# Fitting a nanobody to a periplasmic heavy metal sensor

The starting design is a nanobody that lays its CDR3 loop across the helices of its target, a periplasmic heavy metal sensor from Verrucomicrobiota, with smaller contacts from CDR1 and CDR2.

Target sequence: MKKSLLFALALGAALACSPSTQAQEKKEGRGRQTVEERMKQLSEALKLTDEQKAKLEPILKEEGEKLRAIFGDANASREEKGKKMQEARKDIAAKVKAVLTPEQAEKYEKLQAEIAAKRKKQ

Starting nanobody: QVQLVESGGGLVQPGGSLRLSCAASGILSGLYSMGWYRQAPGKQRELVARSYSNGITKYADSVKGRFTISRDNDKSTVYLQMNSLKPEDTAVYYCNIERFDDSDLDMGESWGQGTQVTVSS

The predicted pose of the binder on its target:
Amino acid sequence: MKKSLLFALALGAALACSPSTQAQEKKEGRGRQTVEERMKQLSEALKLTDEQKAKLEPILKEEGEKLRAIFGDANASREEKGKKMQEARKDIAAKVKAVLTPEQAEKYEKLQAEIAAKRKKQ
Amino acid sequence: QVQLVESGGGLVQPGGSLRLSCAASGILSGLYSMGWYRQAPGKQRELVARSYSNGITKYADSVKGRFTISRDNDKSTVYLQMNSLKPEDTAVYYCNIERFDDSDLDMGESWGQGTQVTVSS
């Protein structure tokens, strides 16, 4: 199965306001781990610099937060959520490309197209 | 993959009660909601009740005050208590789960196979 987000995982830790409780650490660790995985795969695919990773980290966090918020809207139908998620992904992709070189951006577009194609087949 | 198993359907007289149960199996992580839909012969499938992880519940107008959805997060199970049943509640009732997968940042959906509820005198 190739639905995995091989190229959209991993961000660094979300350090801004975390207390040290185990419950808080588990929640942040899970979200941080998912974001870290997406950053790692993206960085390996695009050969990101440390400066690019720092700029991309908040963008990838925003992506997850936006998509989760769209999903959690009890007043929206599944169809409405799908349209909003597609729009949000386009907005996030524009922010990501603004951090990349033209060559990296072209490769990013190909990776995102592959992921989108796998969603349609599932 | 999440699989859903419904139970609790059957034949009852008008005014009677049934309790439907739907258990989800598989690994559930992140946000999810579970609910019940129904489809009567010759009609489109319609929402009956849905329970969201944030505590919100939604009901079709036709069942408000008679049906109650509840959720046991520890067992990944949703229940539909159906009271004051009417012949027009006759339908196949389907359990549904919608989930958000943090690994691919996408939503998924699974349906049960359905359980028949027949309200007849």
């Amino acid at each position: 199965m190739k639905k995995s987000l091989l190229f959209a995982l991993a961000l660094g830790a979300a350090l801004a306001c975390s207390p040290s409780t185990q419950a808080q650490e588990k929640k942040e660790g899970r979200g941080r781990q998912t974001v870290e995985e997406r950053m790692k795969q993206l960085s390996e695919a695009l050969k990101l610099t440390d400066e690019q990773k720092a700029k991309l980290e908040p963008i990838l966090k925003e992506e997850g937060e936006k998509l989760r918020a769209i999903f959690g809207d009890a007043n929206a139908s599944r169809e409405e959520k799908g349209k909003k998620m597609q729009e949000a992904r386009k907005d996030i992709a524009a922010k990501v490309k603004a951090v990349l070189t033209p060559e990296q951006a072209e490769k990013y577009e190909k990776l995102q197209a592959e992921i989108a194609a796998k969603r349609k087949k599932q | 993959q999440v699989q859903l198993v419904e139970s609790g359907g059957g034949l009852v007289q008008p005014g009677g009660s049934l309790r439907l149960s739907c258990a989800a199996s598989g690994i559930l992580s992140g946000l999810y909601s579970m609910g019940w839909y129904r489809q009567a012969p010759g009609k489109q499938r319609e929402l009956v009740a849905r329970s969201y992880s944030n505590g919100i519940t939604k009901y079709a107008d036709s069942v408000k005050g008679r049906f109650t959805i509840s959720r046991d997060n520890d067992k990944s199970t949703v229940y539909l208590q159906m009271n004051s049943l009417k012949p027009e509640d006759t339908a196949v009732y389907y359990c549904n789960i919608e989930r958000f997968d943090d690994s691919d940042l996408d939503m998924g959906e699974s349906w049960g196979q359905g359980t028949q509820v027949t309200v007849s005198s």

Residues are numbered sequentially along each chain, not by an antibody scheme. The binder's L31, F100, L105 and M107 cover a hydrophobic patch formed by the target's L67, F71 and M85. Around it, salt bridges join binder E98 to target K81, binder D102 to target R68, and binder D106 to target R89 and R119. In CDR2, Y52 and I56 rest on A74 in a target loop.

All structures and outcomes here come from computation, not from experiment. Each step makes mutations in the parent sequence, the best nanobody so far, and is compared with it.

## 1. What do L31F, Y52I and M107W do together?

Binder L31 lies against target R68 and F71, Y52 hydrogen-bonds to the target's A74 backbone, and M107 sits among target F71, R78, K81 and M85. Predicted affinity falls sharply, and the mutations are dropped.

The binder shifts: F31 trades R68 for target G72, I52 lacks the hydrogen bond, and W107 keeps methionine's neighbours. Larger rings may fit poorly around F71, but no single mutation can be blamed.

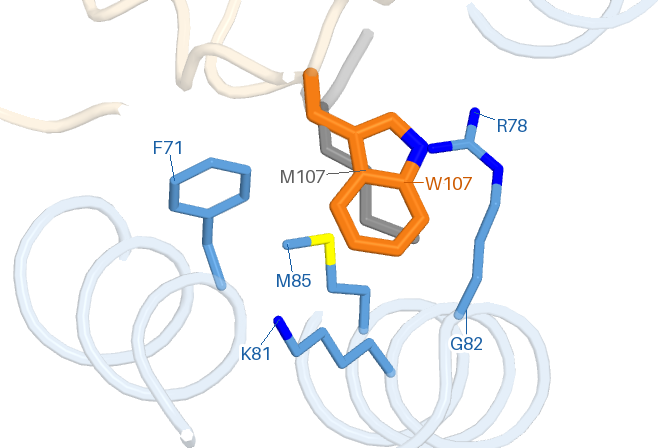
M107W, with the old side chain in gray, the new one in orange, and target F71, R78, K81 and M85 in blue. Only one of the repeated predictions is pictured each time, with dashes for its possible hydrogen bonds; some don't hold up in repeat predictions, and the text doesn't count them.

## 2. How does the design respond to D104I?

Binder D104 only grazes target R119. With isoleucine there, predicted affinity is essentially unchanged, and the parent sequence stays.

In a shifted pose, I104 has a backbone hydrogen bond with R119. The acidic side chain at this position appears dispensable.

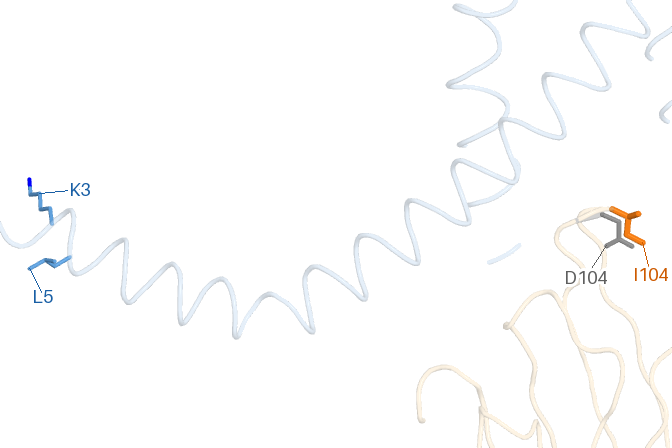
D104I, shown with target K3 and L5.

## 3. What happens when L105E adds a charge to CDR3?

Binder L105 nestles against target R38, E63 and L67 and has a backbone hydrogen bond with R89. The mutation lowers predicted affinity and is not kept.

The pose shifts, but E105 retains those contacts and adds a salt bridge to R38. It also brings negative charge close to E63. That repulsion, and the cost of putting a carboxylate against nonpolar L67, probably outweigh the new bridge.

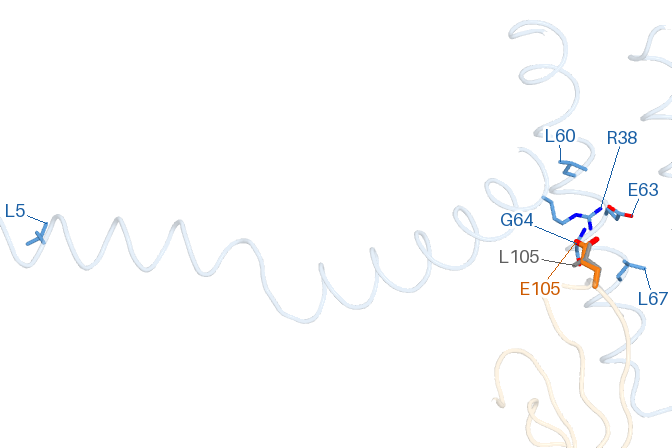
L105E among target R38, E63, G64 and L67.

## 4. What comes of combining S29F, L31Y and D104I?

Binder S29 has no lasting contact, L31 leans on target R68 and F71, and D104 brushes target R119. Predicted affinity falls steeply, so the parent sequence stands.

As the binder shifts, F29 meets target K26, K27 and R30, I104 has its backbone bond with R119, and Y31 loses steady contact. Since D104I alone is neutral, the CDR1 mutations are the likelier cause.

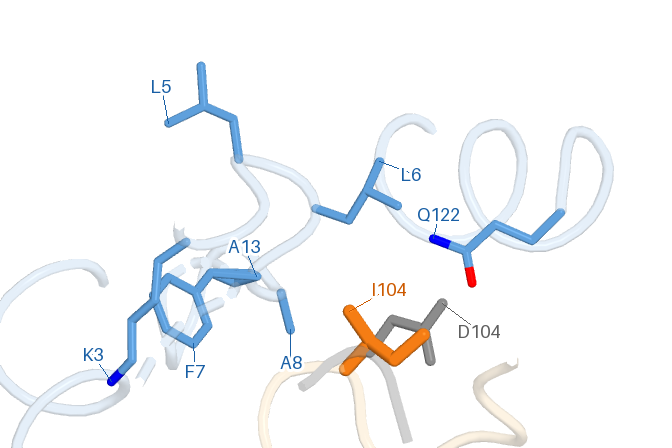
D104I, shown with target residues including K3, L5, F7 and Q122.

## 5. What does Y52V change in CDR2?

Binder Y52 rests on target A74 and hydrogen-bonds to its backbone. Predicted affinity holds about level with valine, which is not carried forward.

V52 only skims target G72 and A74, while a shift brings binder K58 against target N75. Either the tyrosine contributes little or this new contact compensates.

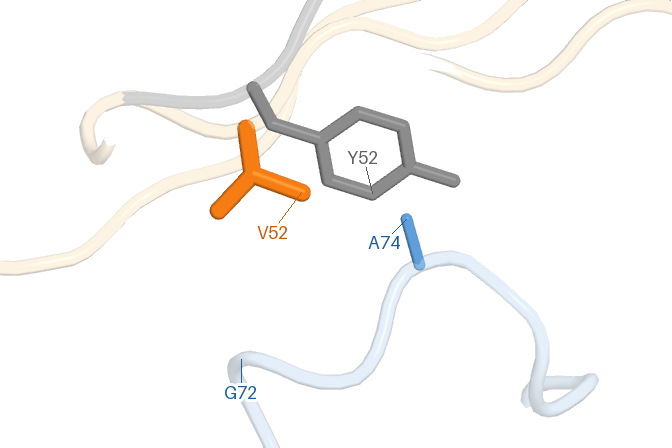
Y52V beside target G72 and A74.

## 6. What is the effect of R99Y?

Binder R99 makes only glancing contact with target F71. Predicted affinity rises, and R99Y joins the parent sequence.

Y99 touches F71 just as lightly, so direct contacts do not explain the gain. The pose shifts, and tyrosine may alter how CDR3 settles. Removing a positive charge near a basic target surface could also help.

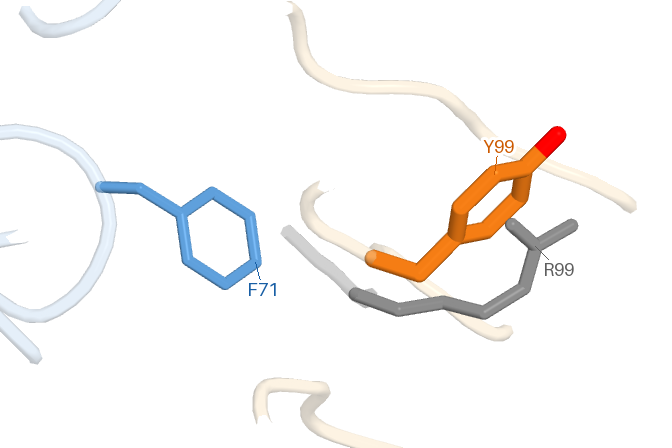
R99Y near target F71.

## 7. How do L28M, N54Q and G108K fare together?

All three binder positions are peripheral: L28 has no regular partner, N54 grazes target G72, and G108 grazes target R78. The result is a rise in predicted affinity, and all three mutations are carried forward.

M28 lightly touches target R30, Q54 has no steady contact, and K108 still only brushes R78. These contacts neither explain the gain nor single out a mutation. In this parent sequence, binder E98 pairs with target R78, and binder K58 hydrogen-bonds to the backbone of target A74.

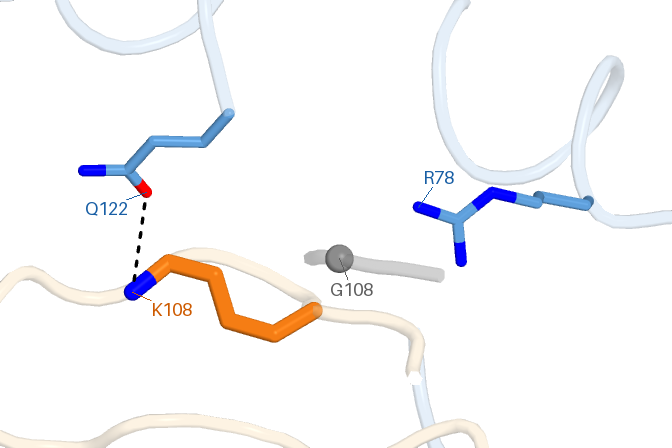
G108K, shown with target R78 and Q122.

## 8. What do S29F, L31Y and D104I do in this parent sequence?

Binder S29 now skims target R30, L31 still contacts target R68 and F71, and D104 lies at the fringe of target R89 and R119. Predicted affinity falls, and the set is discarded.

F29 settles against R30 and I104 gains a backbone bond with R119, but Y31 keeps only F71. As in step 4, tyrosine may be a poor substitute for leucine, though its effect is not isolated.

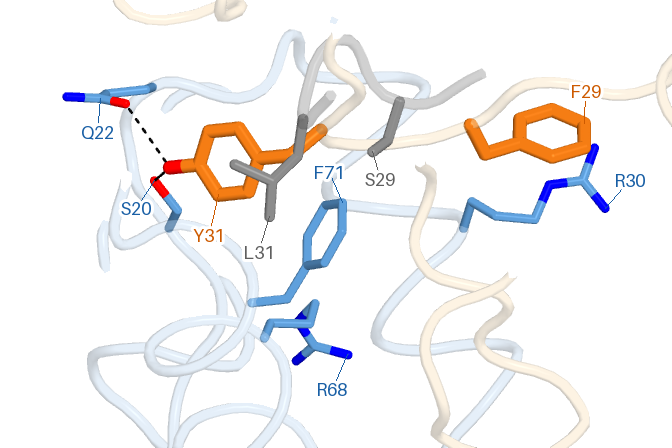
L31Y and S29F with target R30, R68 and F71.

## 9. What follows from E98K, L105M and D106E?

Binder E98 touches target F71 and forms a salt bridge with R78. Binder L105 lies against target E63, G64 and L67, and D106 pairs with target R89 and R119. There is a large fall in predicted affinity, and none of the three is kept.

The variant cannot be placed reliably, so its contacts are unknown. Reversing the charge beside R78 is a plausible cause, but reshaping position 105 or lengthening the acid at 106 could also matter.

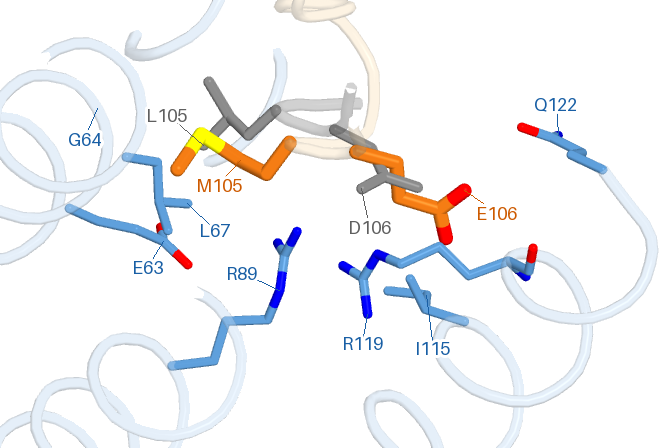
L105M and D106E laid onto the parent sequence's pose, with target E63, L67, R89 and R119.

## 10. Where do L31Y, D104I and L105E lead?

Binder L31 contacts target R68 and F71, and D104 brushes target R89 and R119. L105 covers target E63, G64 and L67 and has a backbone bond with R89. Predicted affinity goes down, leaving the parent sequence in place.

The nanobody adopts a different pose. Y31 spreads over target T34, G64, L67, R68 and F71, I104 has no stable partner, and E105 has only a backbone hydrogen bond with target Q86. The tyrosine's wider contact apparently does not make up for the lost CDR3 packing.

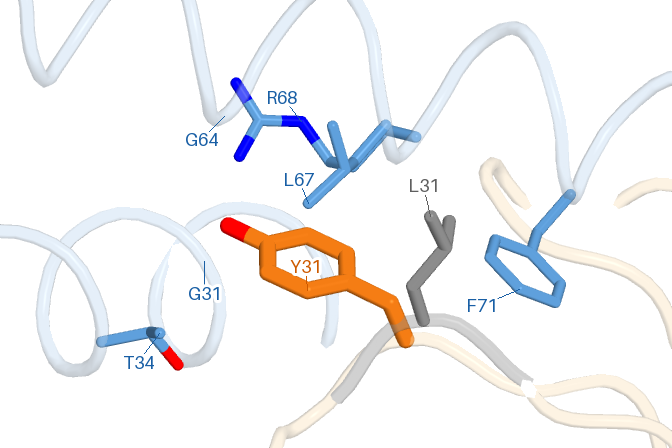
L31Y with target T34, G64, L67, R68 and F71, the old binder laid onto the new pose.

## 11. What happens when D102W swaps an acid for a ring?

Binder D102 lies against target R30 and forms a salt bridge with R68. Predicted affinity drops a long way, so aspartate stays.

W102 reaches target R38, E63 and L67 instead, and the pose shifts. Binder L31 and Y52 gain contacts, but E98, F100 and L105 lose their packing against target F71, R68 and E63, respectively. Tryptophan probably both removes a useful charge pair and crowds its CDR3 neighbours.

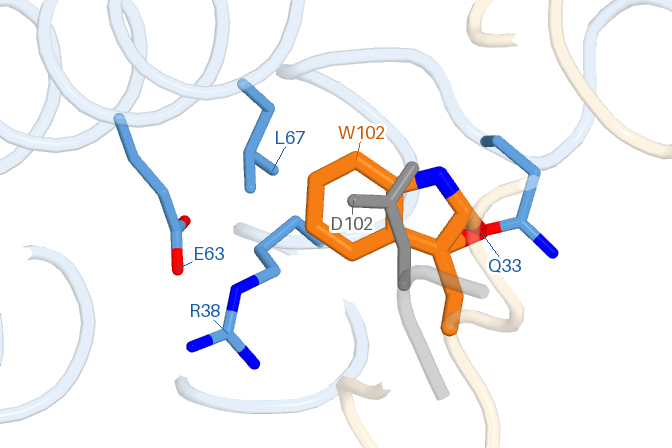
D102W with target Q33, R38, E63 and L67, the old binder laid onto the new pose.

## 12. What is the result of L105G?

Binder L105 fits against target E63, G64 and L67, alongside its backbone bond with R89. With glycine, predicted affinity falls sharply, and the mutation is rejected.

No dependable pose emerges. Glycine removes the nonpolar side chain and makes the backbone more flexible, so leucine likely serves to anchor the loop.

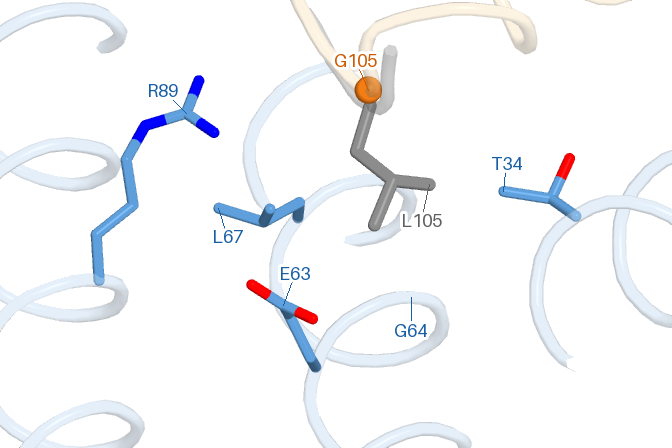
L105G laid onto the parent sequence's pose, with target E63, G64, L67 and R89.

## 13. How does the design take Y99R, S103D and M107F?

Binder Y99 grazes target F71, S103 has no lasting contact, and M107 lies among target F71, R78, K81 and M85. A steep fall in predicted affinity leaves the parent sequence unchanged.

R99 still grazes F71, D103 sits near the like charge of target E37, and F107 loses K81. The pose shifts, and binder E98 loses its bridge to R78. Undoing step 6 probably contributes, and repulsion and the rigid ring may add to the cost.

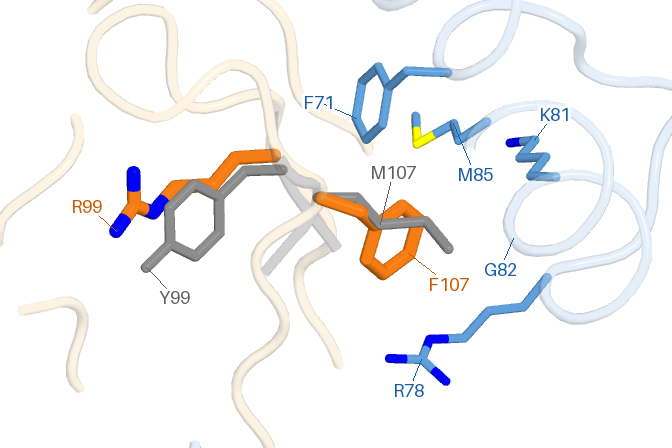
M107F and Y99R with target F71, R78, K81 and M85.

## 14. What do F100M, D104Q and M107Y do to the interface?

Binder F100 spans target L67, R68, F71 and M85, D104 skims target R89 and R119, and M107 contacts target F71, R78, K81 and M85. Predicted affinity is much lower, and the mutations are set aside.

M100 reaches only L67 and F71, and Q104 grazes R119. Y107 keeps methionine's partners, but the bridge from binder E98 to R78 disappears, as it does in step 13. Thinner packing at 100 and a ring at 107 are both plausible causes.

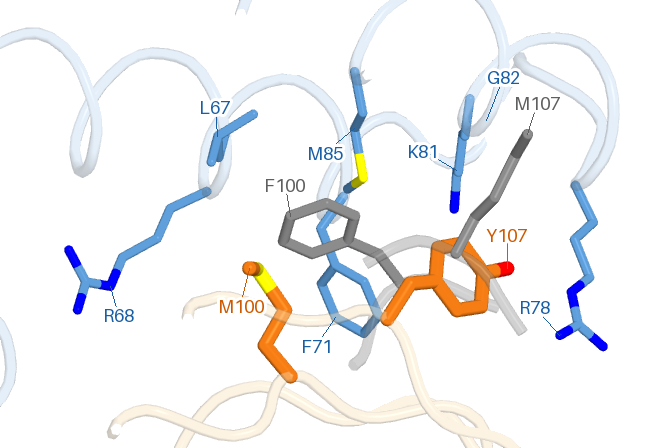
M107Y and F100M with target L67, R68, F71, R78, K81 and M85.

## 15. What is the combined effect of L31Q, E98Y and E109D?

Binder L31 rests on target R68 and F71, E98 touches F71 and pairs with target R78, and E109 just reaches R78. Predicted affinity falls heavily, so the parent sequence is retained.

Q31 keeps only F71, Y98 lies against F71 and R78, and D109 takes over the salt bridge. The pose shifts, and binder Y52 and K58 lose their hold on target A74. A relocated bridge seems unable to offset the losses in the other loops.

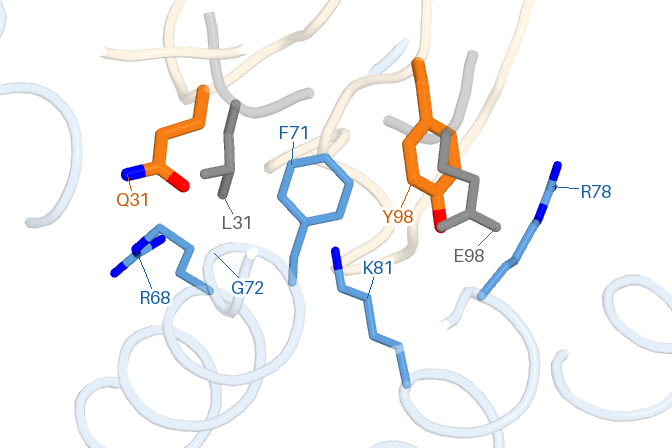
E98Y and L31Q with target R68, F71, R78 and K81.

## 16. What does L105E alone do in this parent sequence?

Here binder L105 contacts target E63, G64 and L67 and has its backbone bond with R89. The fall in predicted affinity is large, and leucine stays.

The nanobody takes a different pose, where E105 has only a backbone hydrogen bond with target Q86. Together with step 3, this suggests that an acid is ill suited to the site between acidic E63 and nonpolar L67.

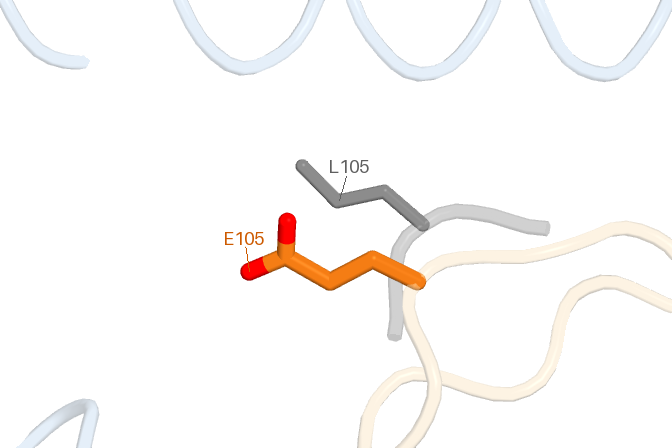
L105E, with the old binder laid onto the new pose.

## What does this target want from a binder?

The best design comes from step 7. It carries L28M, N54Q, R99Y and G108K, and has higher predicted affinity than the start and a confidently modelled interface.

Final nanobody: QVQLVESGGGLVQPGGSLRLSCAASGIMSGLYSMGWYRQAPGKQRELVARSYSQGITKYADSVKGRFTISRDNDKSTVYLQMNSLKPEDTAVYYCNIEYFDDSDLDMKESWGQGTQVTVSS

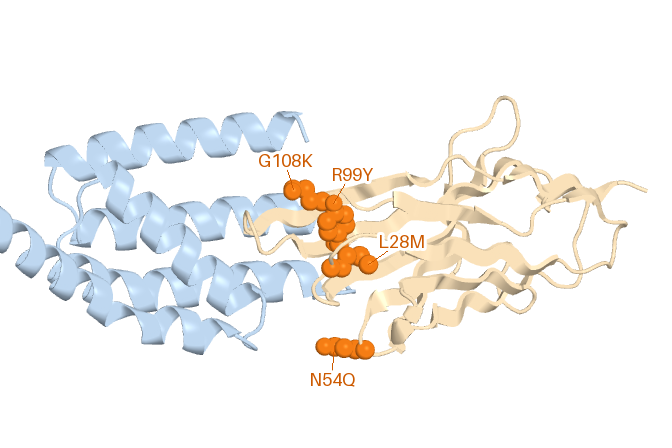
The whole final complex, with the target pale blue, the binder pale orange, and side chains that differ from the start as orange spheres.

The predictions favor a hydrophobic core of binder L31, F100, L105 and M107 over target L67, F71 and M85. The evidence is clearest for leucine at 105, where glutamate and glycine each lower predicted affinity on their own. Leucine at 31, an aromatic ring at 100 and flexible methionine at 107 also appear preferred, although these are changed only in combinations.

Around that core, the predictions favor acids facing the target's arginines: binder E98 with R78, D102 with R68, and D106 with R89 and R119. Binder positions 52 and 104 tolerate valine and isoleucine, respectively, and the gains come from positions with little direct contact, with only tyrosine at 99 credited on its own. The changes to avoid are an acid or glycine at 105, a bulky ring in place of the acid at 102 and, less certainly, aromatics at 31 or 107 and loss of the acid at 98.